Scientist: A phenylalanine sits in a loop near the start of our target, an addiction module antidote protein from Campylobacterales, or possibly one domain of it.

Target: MKEEFTKFNLEDYLITDELRKEYLNQVLADGDIEEFKRALFYIAKSKGIENVAKKANLNRESFYKMFKENSKPRFESIFKVVNALDIKLVYA

Starting binder: HPLSREEIRRGLREVAANAARVASGSLRELGIDRLIIRVEPGDENGNFEVVIENVSRGTSVAVPIDVSEGVDFALAFIRVLTNLERFLRKEAAQ

Structure prediction before any mutation:
């Protein structure tokens, strides 16, 4: 991840699952695929990348590659990460 | 005992002020001379808007906050921060 926008770390404010859910729901409602990938990554950072990747059966390198800009991860991988985040999602 | 509209406005002003502090360390590097985050009245059904504005460029985004059933200020703050991050990324790309 490049450093040019590092002064404002949104993940530092995602400290409860209720706040994470609000963030993700907003991104699902009006974001795009790159913002959705970024949202999953920020939520994973807020809960611990190593733990989330382990729960998703992904090694650390594979996890980071999923979320690189313009990556096209398999839906199976996204599904595993969403499940590993262990938050309740609400269809809009 | 629900909060009055004026109490909600005051709380949202604190949300806006906190969001502005979060952004303040980034403005110089993004080329933003002045960023304002302010609370405006919403439509007549009891909403507010938190407006994020780059004054130098005249660009802005309005973040609607529905207060018809009360307000959770922590959730409002995350909603504002989500839109602030989007806004700043867009301004940085210009």
């Amino acid at each position: 991840m490049k450093e040019e926008f590092t002064k404002f770390n949104l993940e530092d404010y995602l400290i409860t699952d209720e706040l994470r859910k609000e963030y993700l729901n907003q991104v699902l409602a009006d974001g795009d695929i790159e913002e959705f990938k970024r949202a999953l990554f920020y939520i994973a950072k807020s809960k611990g990348i190593e733990n989330v990747a382990k729960k998703a059966n992904l090694n650390r390198e594979s996890f980071y590659k999923m979320f690189k800009e313009n990556s096209k991860p398999r839906f199976e991988s996204i599904f595993k990460v969403v499940n590993a985040l262990d938050i309740k999602l609400v269809y809009a | 005992h629900p909060l009055s509209r004026e109490e909600i406005r005051r709380g949202l002003r604190e949300v806006a002020a906190n969001a502005a502090r979060v952004a303040s360390g980034s403005l110089r590097e993004l080329g933003i001379d002045r960023l304002i985050i302010r609370v405006e009245p919403g439509d007549e059904n009891g909403n507010f808007e938190v407006v994020i504005e780059n004054v130098s460029r005249g660009t802005s985004v309005a973040v609607p906050i529905d207060v018809s059933e009360g307000v959770d200020f922590a959730l409002a703050f995350i909603r504002v921060l989500t839109n602030l991050e989007r806004f700043l990324r867009k301004e940085a790309a210009q």

How do they meet?

Colleague: That residue, Phe8, and the nearby Tyr13 meet the binder's first two helices. All the structures and binding effects here are computed; none is measured. Substitutions are always in the binder, and each design is compared with its parent, the best so far.

Scientist: Take asparagine in place of Leu75, serine in place of Asn83 and lysine in place of Arg86?

Colleague: Leu75 rests on target Glu18, Leu19 and Glu22, Asn83 hydrogen-bonds to Gln26, and Arg86 pairs with Asp30 and Glu35. Computed binding goes down sharply. No reliable pose emerges, so blame cannot be assigned.

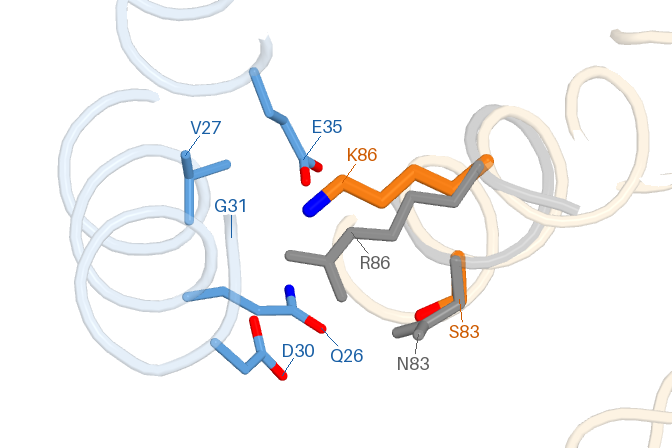
Lys86 and Ser83 overlaid on the parent's pose near Gln26, Asp30 and Glu35, with old side chains gray, new ones orange and target residues blue. The close-ups each come from a single predicted structure, whose polar contacts are dashed; the discussion ignores those that don't recur across predictions.

Scientist: Glutamine in place of Glu29, asparagine in place of Asp72 and tyrosine in place of Leu84?

Colleague: The originals respectively pair with target Lys7, sit near like-charged Glu18 and touch Phe8. The design is far less likely to bind, by the model. Its placement is uncertain, obscuring the cause.

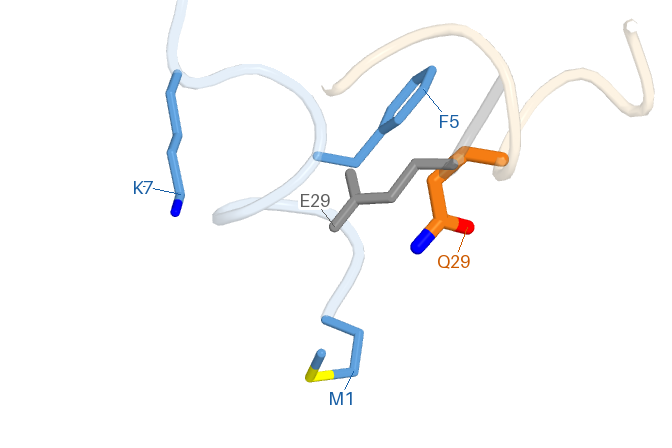
Glutamine in place of Glu29, near target Phe5 and Lys7.

Scientist: Asparagine in place of Arg89?

Colleague: Arg89 touches target Phe5 and Arg38 and hydrogen-bonds to Tyr42. The substitution is predicted to be strongly deleterious. Asparagine only grazes Arg38, probably lacking the reach for the rest.

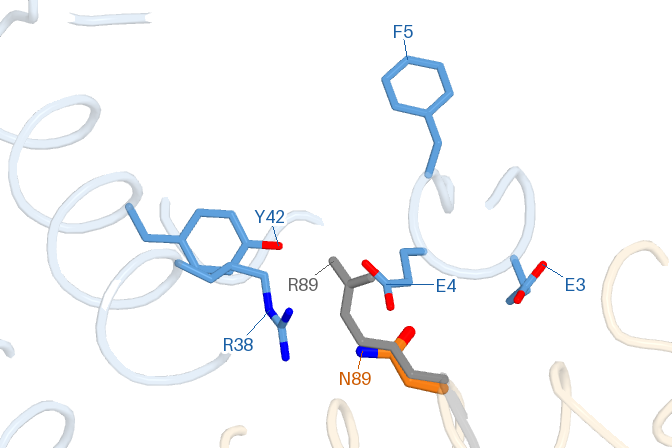
Asparagine in place of Arg89, near target Arg38 and Tyr42.

Scientist: Valine in place of Leu88, which lies against target Phe5 and Phe8?

Colleague: That is computed to be unfavorable. Valine meets Thr6 instead, and seems too short to cover the rings.

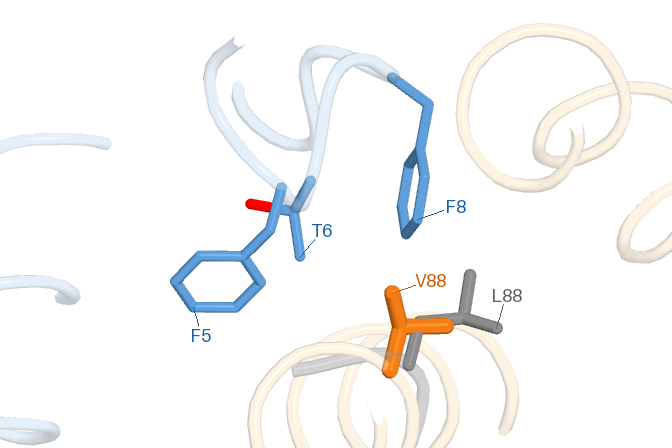
Valine in place of Leu88, near target Phe5, Thr6 and Phe8.

Scientist: Arginine in place of Asn18, which has no steady partner?

Colleague: Computed binding goes up, making this the parent. Arginine merely brushes target Tyr13, so contacts explain little.

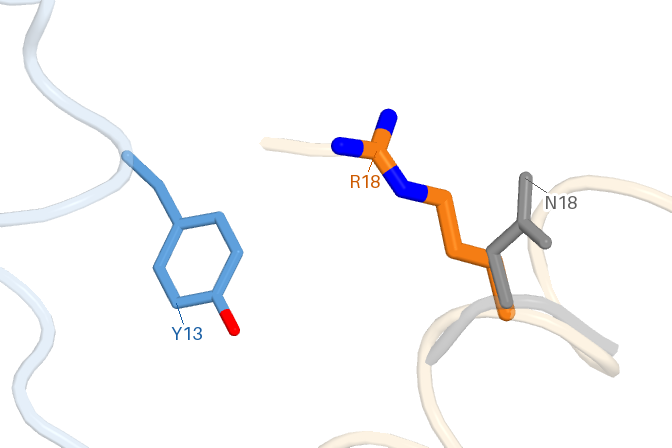
Arginine in place of Asn18, near target Tyr13.

Scientist: Glutamate in place of Arg89, which bonds to target Tyr42 but sits beside positive Arg38?

Colleague: It is predicted to be highly deleterious. Glutamate hardly touches Phe5 or Arg38, and hydrogen bonds to Tyr42 and Gln26 disappear. As with asparagine, arginine's reach and bonding seem to outweigh any relief from repulsion.

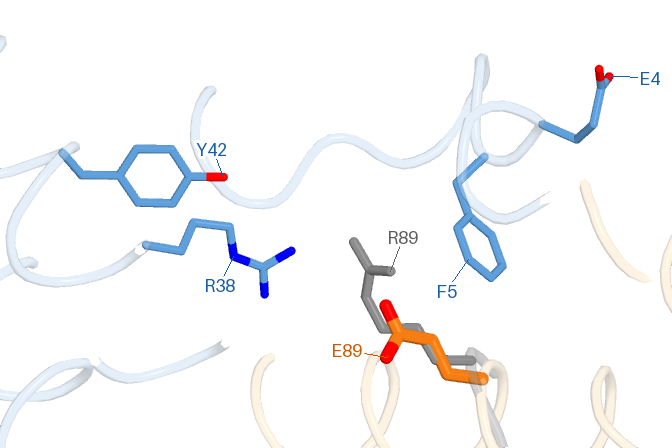
Glutamate in place of Arg89, near target Arg38 and Tyr42.

Scientist: Proline in place of Leu75, lysine in place of Asn83 and aspartate in place of Glu85?

Colleague: Here Leu75 touches target Glu18 and Glu22, Asn83 bonds to Gln26, and Glu85 touches Phe8 and bonds to Tyr42. The design is more likely to bind, by the model, and becomes the parent, retaining Arg18. Pro75 meets Leu19 and Glu22; Asp85 gives up Tyr42 but adds Leu10. Lys83 keeps Gln26 and adds a salt bridge to Asp30, a plausible benefit, though no substitution is isolated.

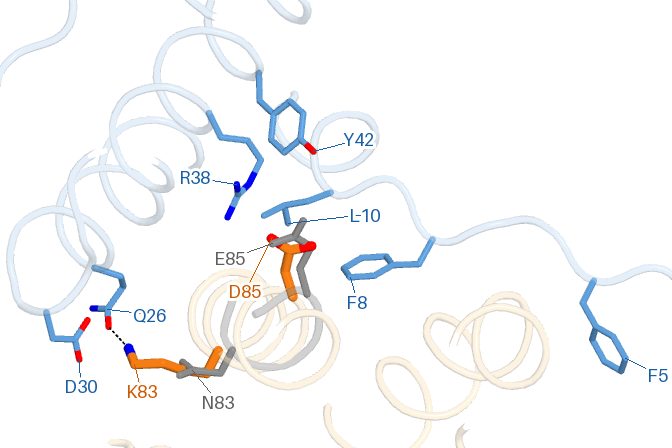
Aspartate in place of Glu85 and lysine in place of Asn83, near target Phe8, Leu10, Gln26 and Asp30.

Scientist: Phenylalanine in place of Leu84, which touches target Phe8?

Colleague: Computed binding goes down steeply. The new ring finds no steady partner, and binder Ser26 loses its hydrogen bond to the Phe8 backbone. Extra bulk may displace the loop, which would also fit the earlier tyrosine design.

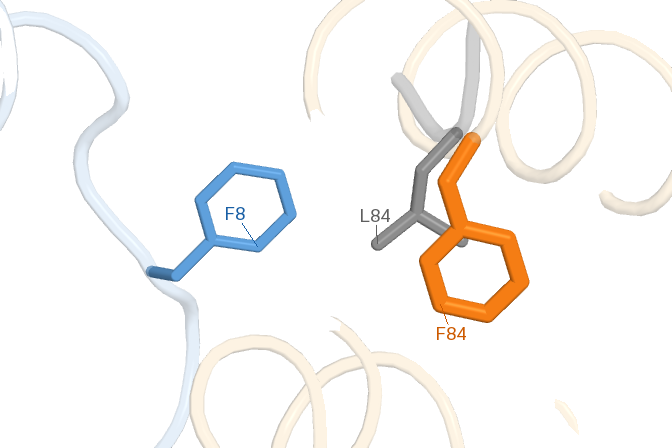
Phenylalanine in place of Leu84, near target Phe8.

Scientist: Alanine in place of Gly25, which skims target Thr6 and Lys7?

Colleague: This is computed to be unfavorable. Alanine only grazes Thr6, and binder Asp85 loses Leu10. Perhaps even a methyl group nudges the loop.

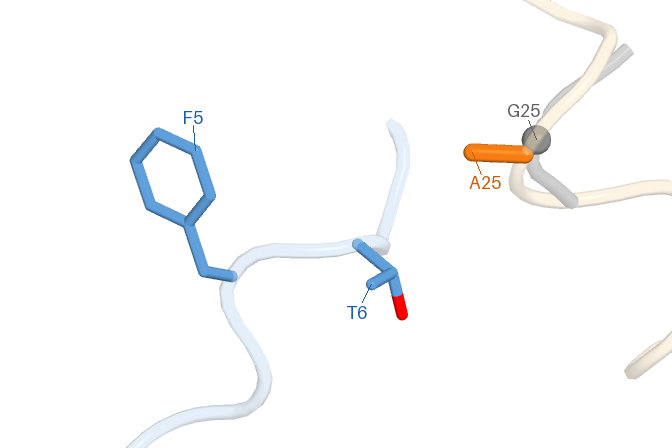
Alanine in place of Gly25, near target Phe5 and Thr6.

Scientist: Alanine in place of Gly25 again, with glutamate in place of Arg9 and alanine in place of Ser24, both without steady partners?

Colleague: The design is less likely to bind, by the model. The two additions make no steady contact, and Ala25, skimming target Phe5 and Thr6, could account for the decline.

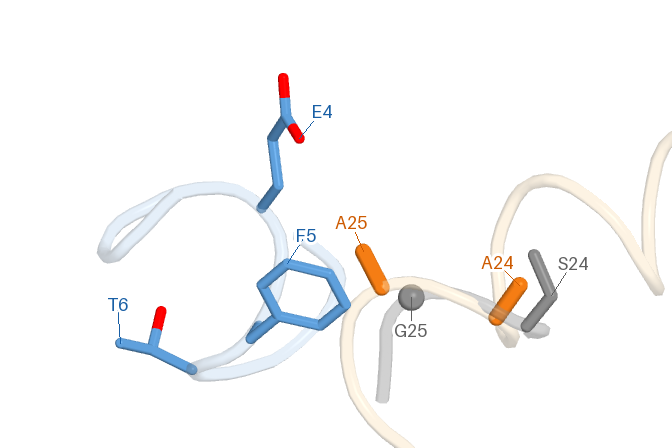
Alanines in place of Gly25 and Ser24, near target Phe5 and Thr6.

Scientist: Serine in place of Ala74, lysine in place of Leu81 and histidine in place of Arg86?

Colleague: Ala74 grazes target Leu19, Leu81 nestles against Phe8 and Tyr13, and Arg86 bridges Asp30 and Glu35. The combination is predicted to be severely deleterious, with no dependable pose. Burying a charge and weakening salt bridges are both plausible causes.

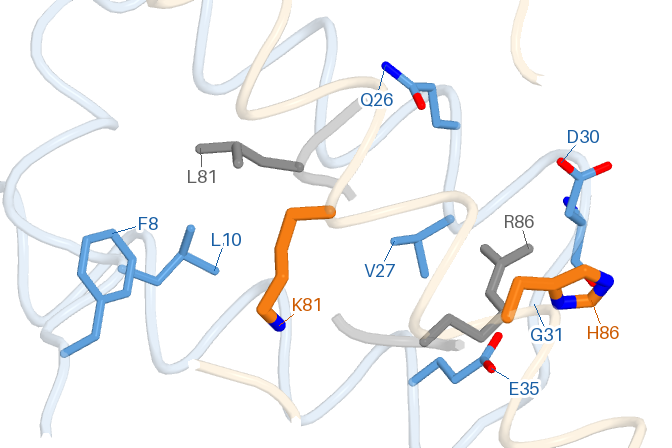
Histidine in place of Arg86 and lysine in place of Leu81, near target Phe8, Asp30 and Glu35.

Scientist: Valine in place of Arg79, threonine in place of Asp85 and proline in place of Arg89?

Colleague: Arg79 pairs with target Glu22 and touches Gln26, Asp85 meets Phe8 and Leu10, and Arg89 bonds to Tyr42. Computed binding goes far down, and the model cannot place the binder confidently. Losing both arginines may contribute, as may proline disrupting the helix.

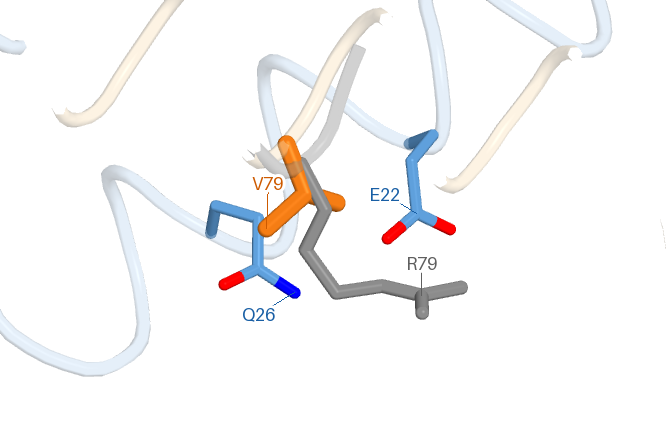
Valine in place of Arg79, overlaid on the parent's pose near target Glu22 and Gln26.

Scientist: Glutamine in place of Glu29, phenylalanine in place of Ile78 and valine in place of Lys83?

Colleague: Glu29 now just brushes target Lys7, Ile78 sits among Tyr13, Leu19, Glu22 and Tyr23, and Lys83 holds Gln26 and Asp30. The set is computed to be very unfavorable. Gln29 leans on Lys7 and Phe78 adds Leu14, but Val83 loses both partners. That loss, or crowding by the ring, may outweigh the added packing.

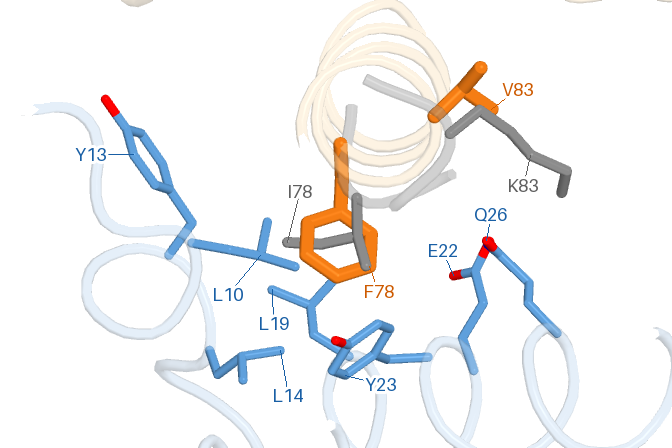
Phenylalanine in place of Ile78 and valine in place of Lys83, near target Tyr13, Tyr23 and Gln26.

Scientist: Isoleucine in place of Val22, aspartate in place of Gly25 and asparagine in place of Lys83?

Colleague: Val22 touches target Phe8 and Tyr13, Gly25 skims the loop, and Lys83 holds Gln26 and Asp30. The design is much less likely to bind, by the model. Ile22 keeps both rings, Asp25 has no steady partner, and Asn83 scarcely reaches Gln26. Losing both glycine and a salt bridge could explain it.

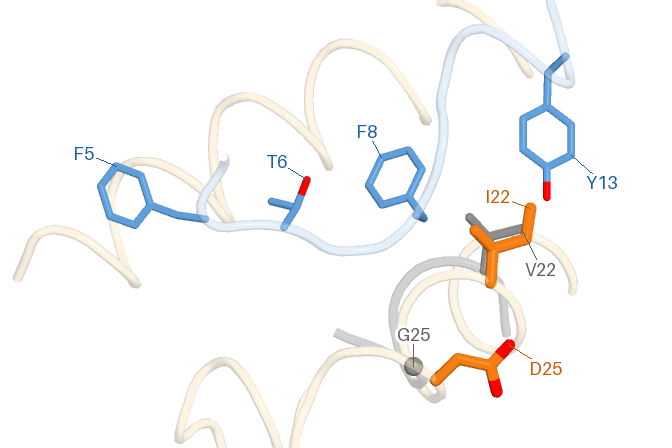
Isoleucine in place of Val22 and aspartate in place of Gly25, near target Thr6, Phe8 and Tyr13.

Scientist: Aspartate in place of Ser26, methionine in place of Ala74 and tyrosine in place of Arg79?

Colleague: Ser26 bonds to the target's Phe8 backbone, Ala74 grazes Leu19, and Arg79 pairs with Glu22. Together they are predicted to be strongly deleterious. Asp26 keeps the bond and adds Lys7, Met74 presses on Leu19, and Tyr79 retains only Gln26. The missing salt bridge is one suspect, bulk at 74 another.

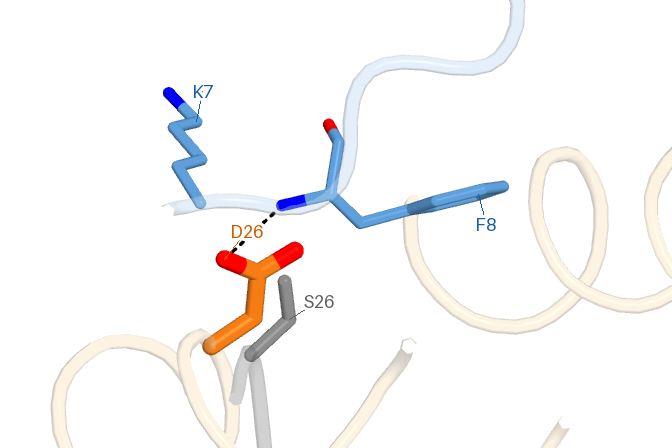
Aspartate in place of Ser26, near target Lys7 and Phe8.

Scientist: Aspartate in place of Val22, glycine in place of Ser26 and valine in place of Arg86?

Colleague: The originals engage the target's Phe8 and Tyr13 rings, its Phe8 backbone, and Asp30 and Glu35, respectively. Computed binding goes down greatly. Asp22 bonds to Tyr13 but leaves Phe8, and the backbone bond and both salt bridges vanish. One new hydrogen bond probably cannot repay all that.

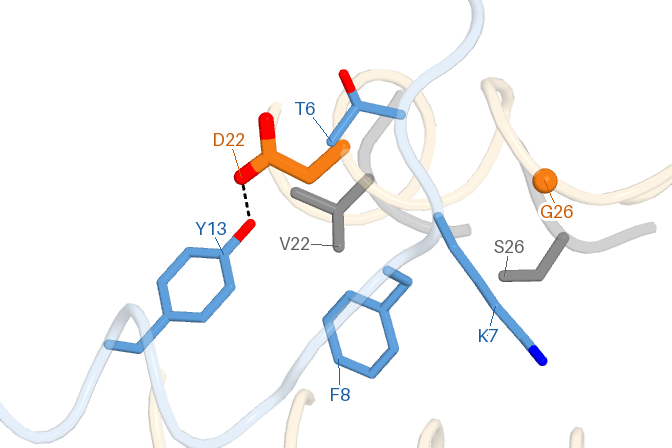
Aspartate in place of Val22 and glycine in place of Ser26, near target Phe8 and Tyr13.

Scientist: Valine in place of Ala74, which lightly touches target Leu19?

Colleague: That is computed to be highly unfavorable. Valine sits against Leu19, but binder Pro75 loses Glu22. As with methionine, a larger side chain may shift the helix.

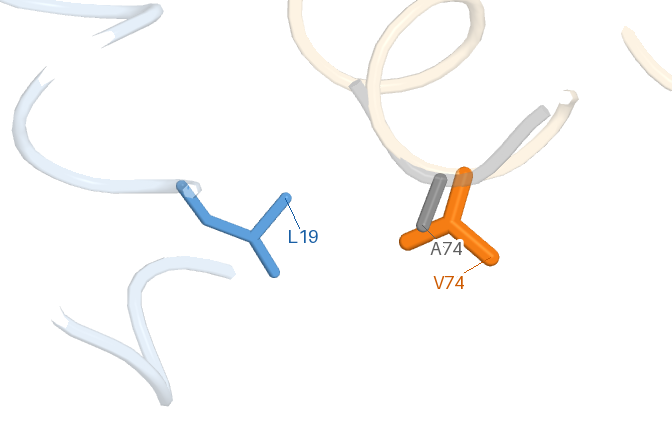
Valine in place of Ala74, near target Leu19.

Scientist: Arginine in place of Thr59, on a strand with no steady target contact?

Colleague: It is predicted to be neutral, and the parent stays. Arginine finds no partner either, which probably explains it.

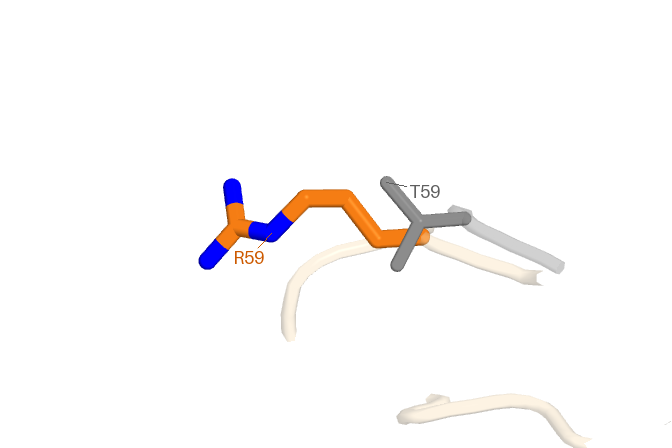
Arginine in place of Thr59, with no target residue close enough to draw.

Scientist: Isoleucine in place of Val22, aspartate in place of Ser24 and glutamate in place of Gly25?

Colleague: Val22 meets target Phe8 and Tyr13, Ser24 has no steady partner, and Gly25 skims Thr6 and Lys7. By the model, the design is far less likely to bind. Ile22 keeps its contacts, Asp24 makes none, Glu25 grazes Thr6, and binder Asp85 loses Leu10. Every design replacing Gly25 fares worse, suggesting tight space, though the other substitutions may contribute.

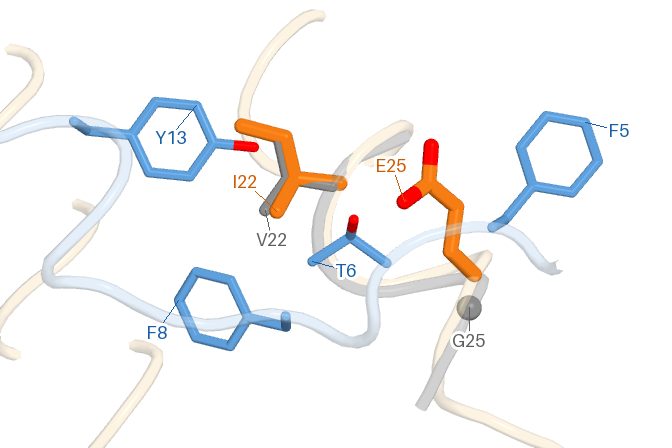
Isoleucine in place of Val22 and glutamate in place of Gly25, near target Thr6, Phe8 and Tyr13.

Scientist: Which design comes out best?

Colleague: The one carrying Arg18, Pro75, Lys83 and Asp85. It has a confidently predicted interface and is far more likely to bind than the starting design, by the model.

Final binder: HPLSREEIRRGLREVAARAARVASGSLRELGIDRLIIRVEPGDENGNFEVVIENVSRGTSVAVPIDVSEGVDFAPAFIRVLTKLDRFLRKEAAQ

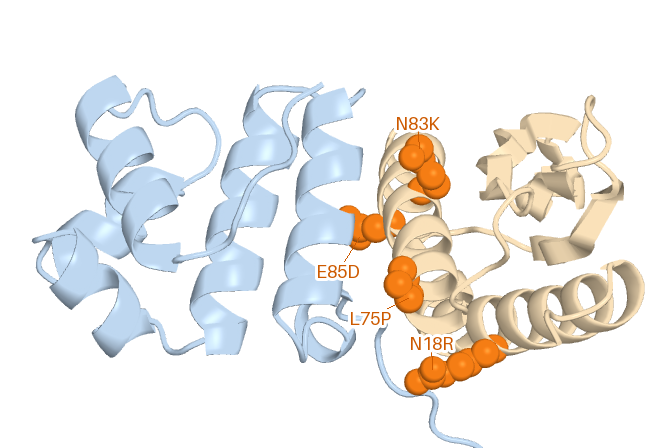
The final complex, target pale blue and binder pale orange, with side chains that differ from the start as orange spheres.

Scientist: So what does this target want?

Colleague: The predictions favor a snug nonpolar surface for its Phe8, Tyr13, Leu19 and Tyr23, supplied by binder Val22, Phe77, Ile78, Leu81, Leu84 and Leu88, with Ser26 bonding to the loop backbone. They favor long, positive side chains alongside: binder Arg79 for target Glu22, Lys83 for Gln26 and Asp30, Arg86 for Asp30 and Glu35, and Arg89 for Tyr42. Binder Arg18 helps for unclear reasons, while support for Pro75, Asp85 and the salt bridges comes only from combined substitutions. The predictions argue against enlarging binder Gly25, Ala74 or Leu84, shortening Leu88, or replacing Arg89, even to relieve its apparent charge clash.